The target was the catalytic subunit of bacterial molybdopterin synthase.

Target sequence: MIRITDREIDPSAVLEQVGALSDGAQILFLGTVRNHNEGRSVDGLRYEAYPEMAISVLEEIVAEARERFGGPRVAVVHRIGALDIGDVAVAVAVSAPHRGEAFDAARYVMEELKQRLPVWKEERYVGGEREWVAGKEPQP

Starting nanobody, numbered sequentially along the chain: QVQLQESGGGLVQAGGSLRLSCAASGNTSSINAMGWYRQAPGKEREFVAGILDGLTEFADSVKGRFTISRDNAKNTVYLQMNSLKPEDTAVYYCAALQARDQLRYWGQGTQVTVSS

Folding the sequences together gives this model.
Amino acid sequence: MIRITDREIDPSAVLEQVGALSDGAQILFLGTVRNHNEGRSVDGLRYEAYPEMAISVLEEIVAEARERFGGPRVAVVHRIGALDIGDVAVAVAVSAPHRGEAFDAARYVMEELKQRLPVWKEERYVGGEREWVAGKEPQP
Amino acid sequence: QVQLQESGGGLVQAGGSLRLSCAASGNTSSINAMGWYRQAPGKEREFVAGILDGLTEFADSVKGRFTISRDNAKNTVYLQMNSLKPEDTAVYYCAALQARDQLRYWGQGTQVTVSS
Repeated sequence: MIRITDREIDPSAVLEQVGALSDGAQILFLGTVRNHNEGRSVDGLRYEAYPEMAISVLEEIVAEARERFGGPRVAVVHRIGALDIGDVAVAVAVSAPHRGEAFDAARYVMEELKQRLPVWKEERYVGGEREWVAGKEPQP
Repeated sequence: QVQLQESGGGLVQAGGSLRLSCAASGNTSSINAMGWYRQAPGKEREFVAGILDGLTEFADSVKGRFTISRDNAKNTVYLQMNSLKPEDTAVYYCAALQARDQLRYWGQGTQVTVSS
């Protein structure tokens, strides 16, 4: 299962999308919203994505992990929209016959999505100001 | 740091075509996606088109009329706008996504005006 969703992620539901009687290992990775950015207090954030493009990228990453690590079962969910501190932004569940493939696949999926996924964030600062500027030099 | 320089805006009659360009410079190796947004007077900035490694995505309002392409050697993205309508009148902004830091960089914008 691969999803981009504006709904709250249920980690147990994601983990239930993987597993088999022949699999002896399961991994669940959760990426959560932190309470700070560059010395400024943050009270929330908003994730945005190109949703169709993001799903296509995740499908490629999961296919790569399956090929490299002996066909592990993988589920990935990334949340978009407004998130509060401590909310789950991304969940990756993996199952495999043995722990080595499970760890390797989970790490691969996370490292690749961090580099390739067309997702960006907008932080909400104390005072209610919304800032769309993620870049530091919007002019020449 | 990433800098974006847009060009190709102007005045065009309805039904006409225009091609926008956006060249990226600076730390361009970290850019994974590029695209275009637009903002009409009194409206919010809206997504128009994006491109990542040959994958494309378009706003419904421009599908079939606009195409997007990227020249990786020049770090340049192009927006081909065909069958232009007065409703397409806006400032068009180039955007670049640096996925590792989840940052989006903006250009200064280029005006597109479609007359009836």

All structures and outcomes here were computed rather than measured, so every statement about binding is a prediction drawn from a modeled interface.

The first variant replaced R with W at position 104, in the binder's CDR3, where the arginine had rested against target W120. This was predicted to be highly damaging, and the starting design remained the template. The complex could no longer be modeled with confidence, leaving no new contacts to inspect. Arginine can lie along an aromatic ring while its flexible, charged end reaches polar partners, and a rigid, bulky tryptophan probably could not fill the same role.

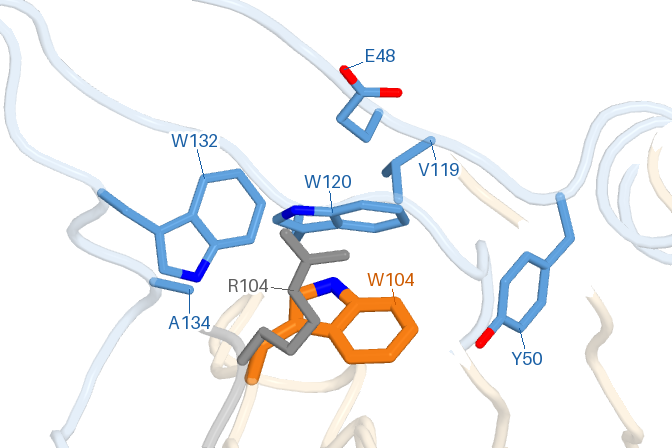
R to W at position 104 near target E48, Y50 and W120, with the old side chain in gray, the new one in orange and target residues in blue. Only one of the repeated predictions is pictured each time, with dashes for its possible hydrogen bonds; some don't hold up in repeat predictions, and the text doesn't count them.

In CDR2, the next variant changed E to I at position 57. The glutamate had packed against target Y50, E52 and M53 and hydrogen-bonded to the backbone of the latter two, although it also brought its negative charge close to that of E52. The replacement was predicted to be tolerated, with no real gain, so the template stood. Isoleucine kept the packing on Y50 and M53 but gave up the hydrogen bonds. Relief from charge repulsion may have roughly offset their loss.

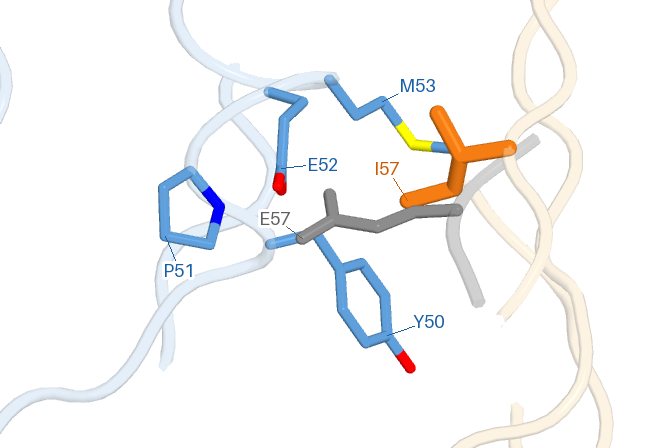
E to I at position 57, with target Y50, P51, E52 and M53.

L to A at position 52 was then combined with R to I at position 104. The CDR2 leucine had lain against a nonpolar patch formed by target M53, V57 and P118, and the arginine against target W120. The pair was computed to be unfavorable and was dropped. No dependable binding arrangement emerged. Alanine offers little surface to such a patch, and isoleucine lacks arginine's reach and charge, so either replacement could have contributed.

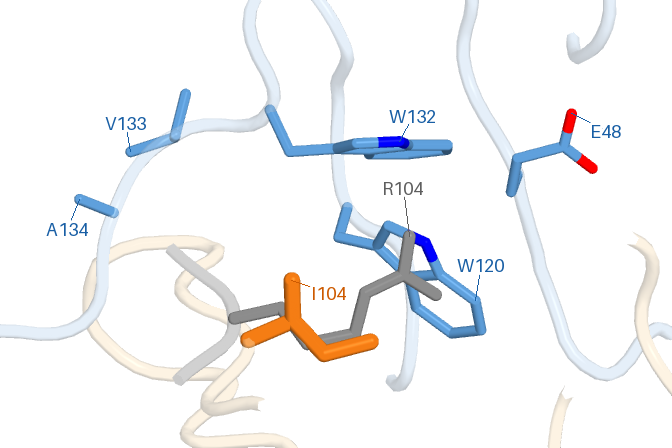
R to I at position 104, with target E48, W120 and W132.

Another variant carried F to Y at position 58 and L to K at position 103. The phenylalanine, in CDR2, had no lasting contact with the target, while the CDR3 leucine only grazed target A134. Together they were predicted to be tolerated, leaving the template unchanged. Y58 also stayed clear of the target, K103 just reached target E38, and binder L52 lost its packing on target M53. Both positions lay at or beyond the rim of the interface, which may explain the lack of a net effect.

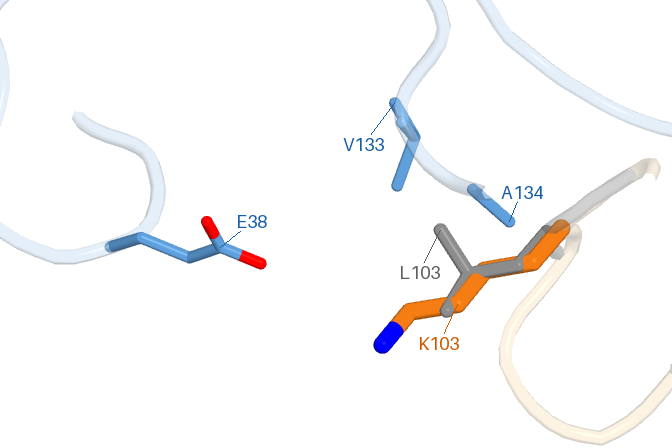
L to K at position 103, with target E38, V133 and A134.

L to A at position 52 was next paired with Y to L at position 105. The leucine had covered target M53, V57 and P118, and the CDR3 tyrosine had leaned on target G135. This combination was predicted to be damaging and was set aside. Again the model could not place the binder reliably. Both variants containing A52 had now fared poorly, suggesting that the patch needed a larger side chain, though the alanine was never tested alone.

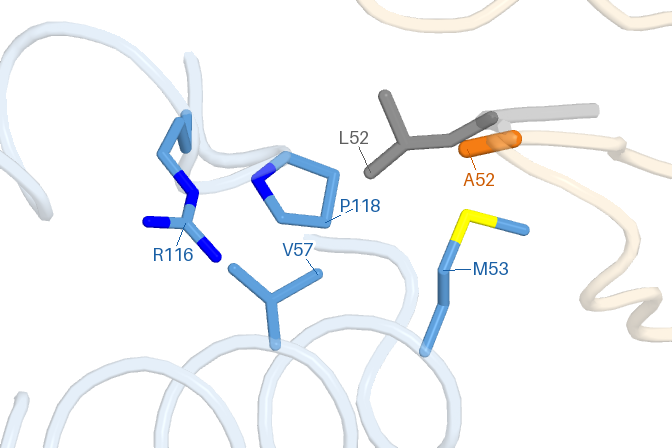
L to A at position 52, with target M53, V57, R116 and P118.

Within CDR3, A to D at position 99 came together with L to M at position 103. The alanine had lightly touched the target stretch from K114 to L117, and the leucine had brushed target A134. The variant was computed to be strongly unfavorable, so the template was kept. It gave no trustworthy model of the complex. Aspartate might seem a good match for target K114 and R116, but a charge pressed close to a surface must shed water, and it may have lacked the room or geometry to repay that cost. An effect of the methionine could not be excluded.

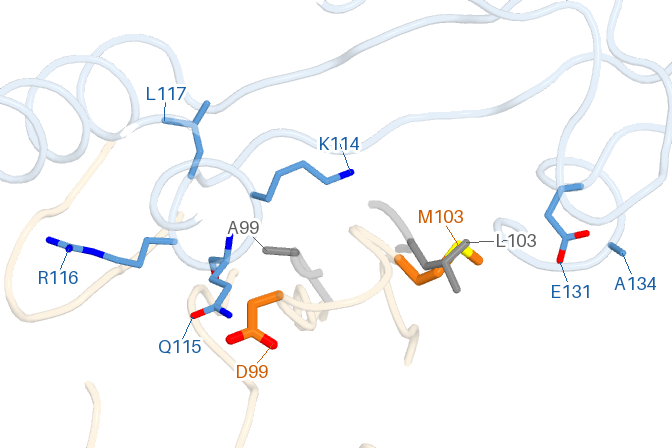
A to D at position 99 and L to M at position 103, with target K114, Q115, R116, L117 and A134.

A single replacement followed, G to N at position 50 in CDR2, where the glycine had made only faint contact with target M53. It was predicted to be advantageous, and this variant became the template. The asparagine packed against target Y50 and M53. Elsewhere, binder N32 gained a hydrogen bond to the backbone of target L117, binder A33 met target Y50, and binder R45 reached target P138. In exchange, binder F47, L55 and E57 lost their packing on target Y50, S56 and E52, respectively. The modest side chain probably filled spare room and slightly reseated the binder.

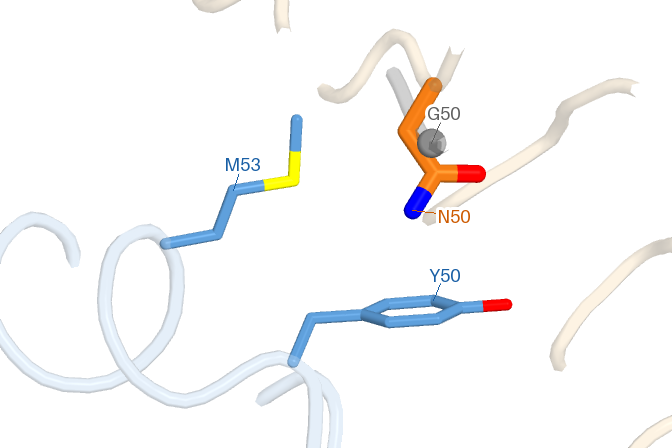
G to N at position 50 of the binder, with target Y50 and M53.

On this template, L to V at position 52 was joined by Q to R at position 102. The leucine had contacted target M53, V57 and P118, while the CDR3 glutamine packed on target K121 and shared a backbone hydrogen bond with it. The pair was computed to be about neutral and was not carried forward. Valine held on to M53 and P118 but fell short of V57. Arginine kept the backbone bond, which needs no particular side chain, and added a hydrogen bond to target H78 and packing on target V119. Binder D53 formed a salt bridge with target R116, whereas binder R104 lost a hydrogen bond to target Y50. Gains and losses apparently canceled.

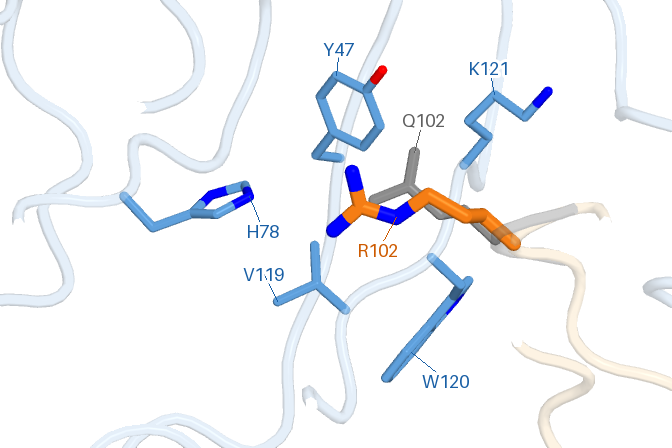
Q to R at position 102, with target H78, V119, W120 and K121.

The next variant made two conservative replacements, M to V at position 34 and L to I at position 103. The CDR1 methionine had no persistent target contact, and the leucine by now packed on target V133 and A134. The result was computed to be favorable, and both replacements entered the template. V34 still made no steady contact, and I103 retained only A134. Binder Y37 gained a hydrogen bond to target Y50 and binder Q102 packed on target W120, while binder N32 lost its bond to target L117. The new side chains' own contacts did not explain the gain. Position 34 usually points into a nanobody's core, so an indirect effect on the loops was plausible.

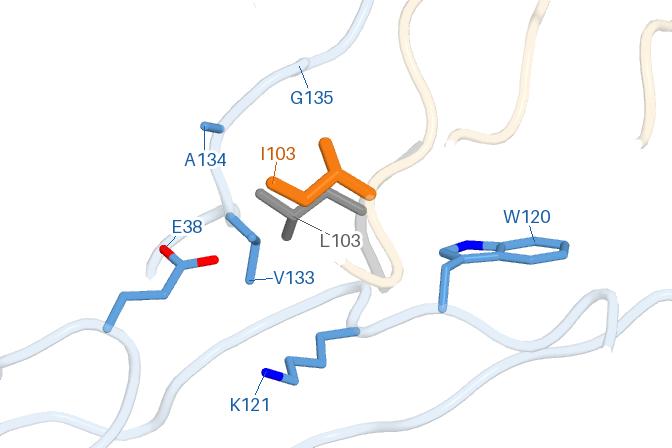
L to I at position 103, with target W120, V133, A134 and G135.

L to I at position 52 was then tried alongside L to V at position 97. The CDR2 leucine had touched target M53, V57 and P118, and the CDR3 leucine had rested on target P118 and W120. These replacements were predicted to be damaging, and neither was kept. Both new residues touched the same partners as before, so the cause was not obvious. Side chains that branch next to the backbone may have fitted less snugly, and binder D53 also came close to the like charge of target E60.

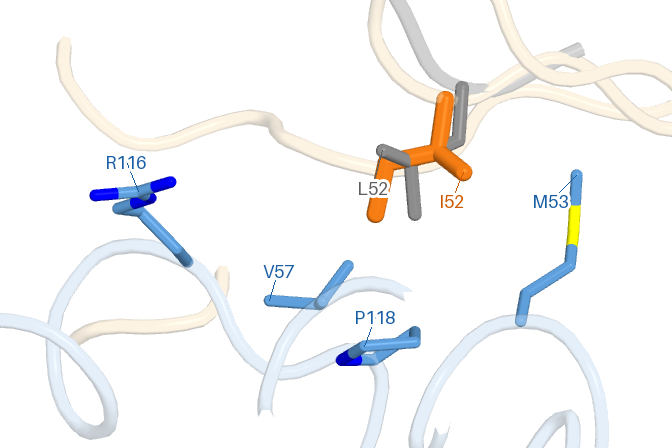
L to I at position 52, with target M53, V57, R116 and P118.

The following variant combined N to G at position 50, restoring the original residue, with I to K at position 103. The asparagine had packed on target Y50 and M53, and the isoleucine on target A134. The combination was predicted to be advantageous and became the new template. G50 only skimmed target M53, and K103 lightly touched target E38 and W120. Around target Y50, the backbone of binder G35 gained a hydrogen bond, binder F47 resumed its packing, and binder Y37 traded its hydrogen bond for packing. Glycine may have let that ring settle against the binder, while lysine suited the nearby acidic E38. Neither could be credited alone. Because asparagine had earlier helped and K103 had appeared in a neutral variant, their value probably depended on the surrounding sequence.

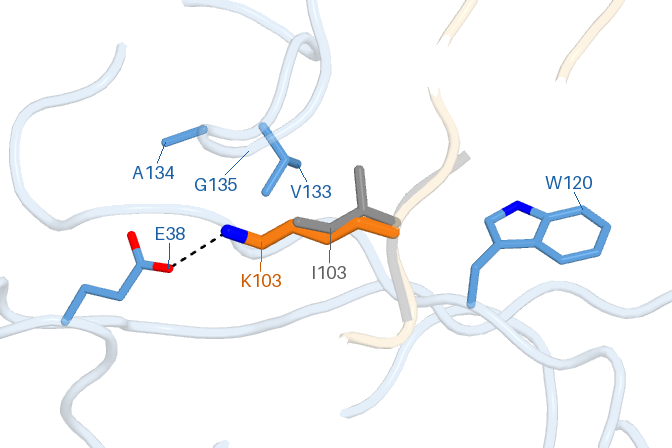
I to K at position 103, with target E38, W120 and A134.

Larger side chains came next, with G to V at position 50 and L to F at position 97. The glycine had hardly touched target M53, whereas the leucine packed on target P118, V119 and W120. The variant was computed to be highly unfavorable, and the template stayed in place. Valine contacted target Y50 and M53, and phenylalanine added target L117 to the leucine's partners. However, binder G35 lost its bond to target Y50, binder L55 left target S56, and the hydrogen bond from binder N32 moved from the backbone of target R116 to that of Q115. The extra bulk probably pushed the surfaces out of their earlier fit, despite the added contacts.

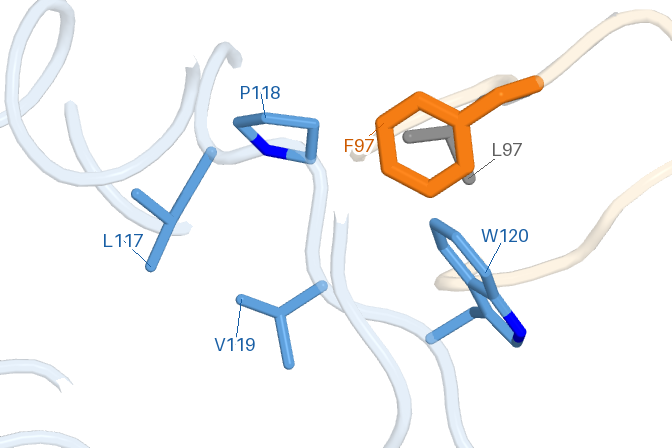
L to F at position 97, with target L117, P118, V119 and W120.

S to I at position 30, in CDR1, was paired with D to R at position 101, in CDR3. Neither original residue had consistently touched the target. The replacements were predicted to be tolerated but brought no improvement, and they were not retained. I30 remained out of contact, and R101 only approached the edge of target E38. Binder N32 again switched from target R116 to Q115, and binder R104 lost its hydrogen bond to target Y50. Even a charge reversal made little difference, probably because it lay so far out on the rim.

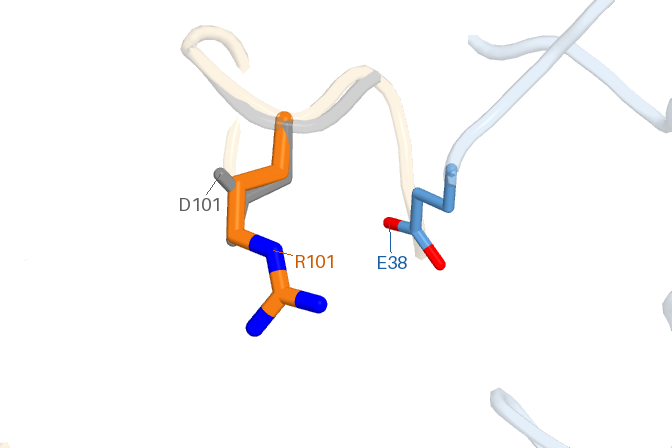
D to R at position 101, with target E38.

V to L at position 34 was combined with G to M at position 50. In the template, the valine grazed target Y50 and the glycine grazed target M53. This pair was computed to be unfavorable and was discarded. L34 made no stable contact, while methionine packed on target Y50 and M53. Binder Y37 and L97 gained contacts with target Y50, but binder A33 lost its packing on that ring and binder G35 lost its hydrogen bond. As with valine at position 50, added nonpolar bulk may have displaced the target tyrosine, although the replacement at position 34 could also have mattered.

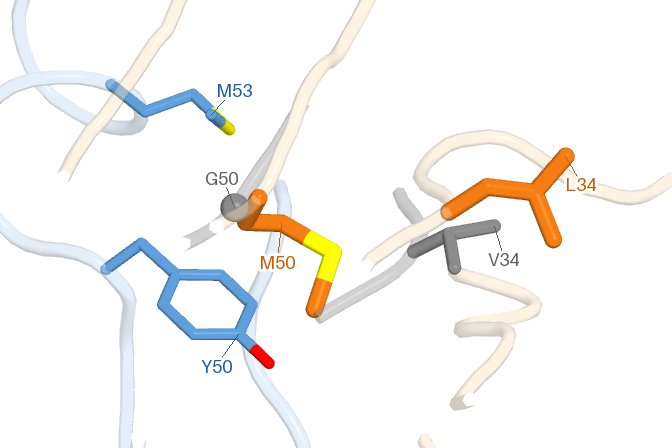
G to M at position 50 and V to L at position 34, with target Y50 and M53.

Methionine was also introduced through I to M at position 51, in CDR2, and A to M at position 95, in CDR3. The isoleucine had been in marginal contact with target M53, and the alanine with target Y50. The variant was predicted to be severely damaging and did not replace the template. No credible arrangement of the complex was found. A long side chain at position 95 may have crowded target Y50, or the replacement at position 51 may have disturbed the support beneath CDR2.

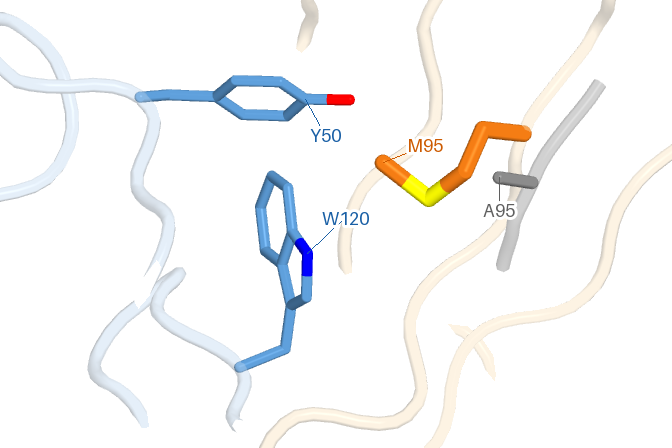
A to M at position 95, with target Y50 and W120.

The best design overall was therefore the template produced by N to G at position 50 and I to K at position 103. It differed from the start only by M to V at position 34 and L to K at position 103. It was computed to be far more favorable than the starting nanobody, with moderate confidence in its modeled interface.

Final sequence: QVQLQESGGGLVQAGGSLRLSCAASGNTSSINAVGWYRQAPGKEREFVAGILDGLTEFADSVKGRFTISRDNAKNTVYLQMNSLKPEDTAVYYCAALQARDQKRYWGQGTQVTVSS

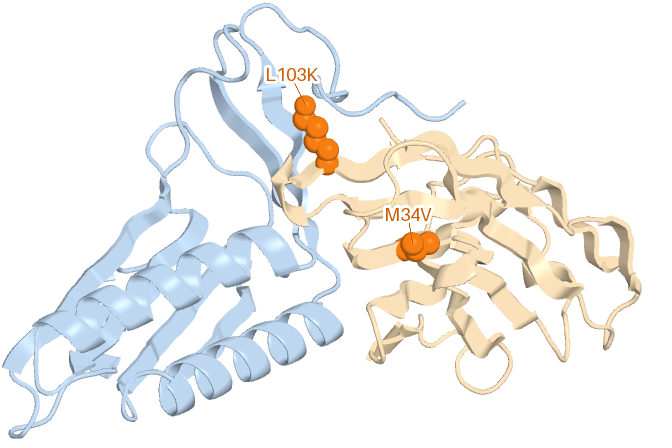
The whole final complex, with the target in pale blue, the binder in pale orange and the side chains that differ from the start as orange spheres.

Taken together, the predictions favored a binder that cradled target Y50 with small residues at A33 and G35, aromatic rings at Y37 and F47, and a hydrogen bond from the G35 backbone. They favored leucine at binder position 52, over target M53 and P118, and at position 97, over target P118, V119 and W120. Arginine suited position 104, where in the final model it packed on target W120, hydrogen-bonded to target Y50 and formed a salt bridge with target E48. Binder N32, E57 and Q102 added hydrogen bonds to the target backbone, though isoleucine was tolerated at position 57. Glycine or asparagine suited binder position 50, depending on context, and the best combination included valine at 34 and lysine at 103, while positions 30, 58 and 101 appeared permissive.

The predictions argued most directly against tryptophan at position 104. With less certainty, since these replacements came in pairs, they also disfavored alanine at 52, nonpolar bulk at 50 or 95, a smaller or larger side chain at 97, and aspartate at 99. Overall, they favored preserving the close fit around target Y50, M53, P118 and W120 over adding contacts with bigger side chains.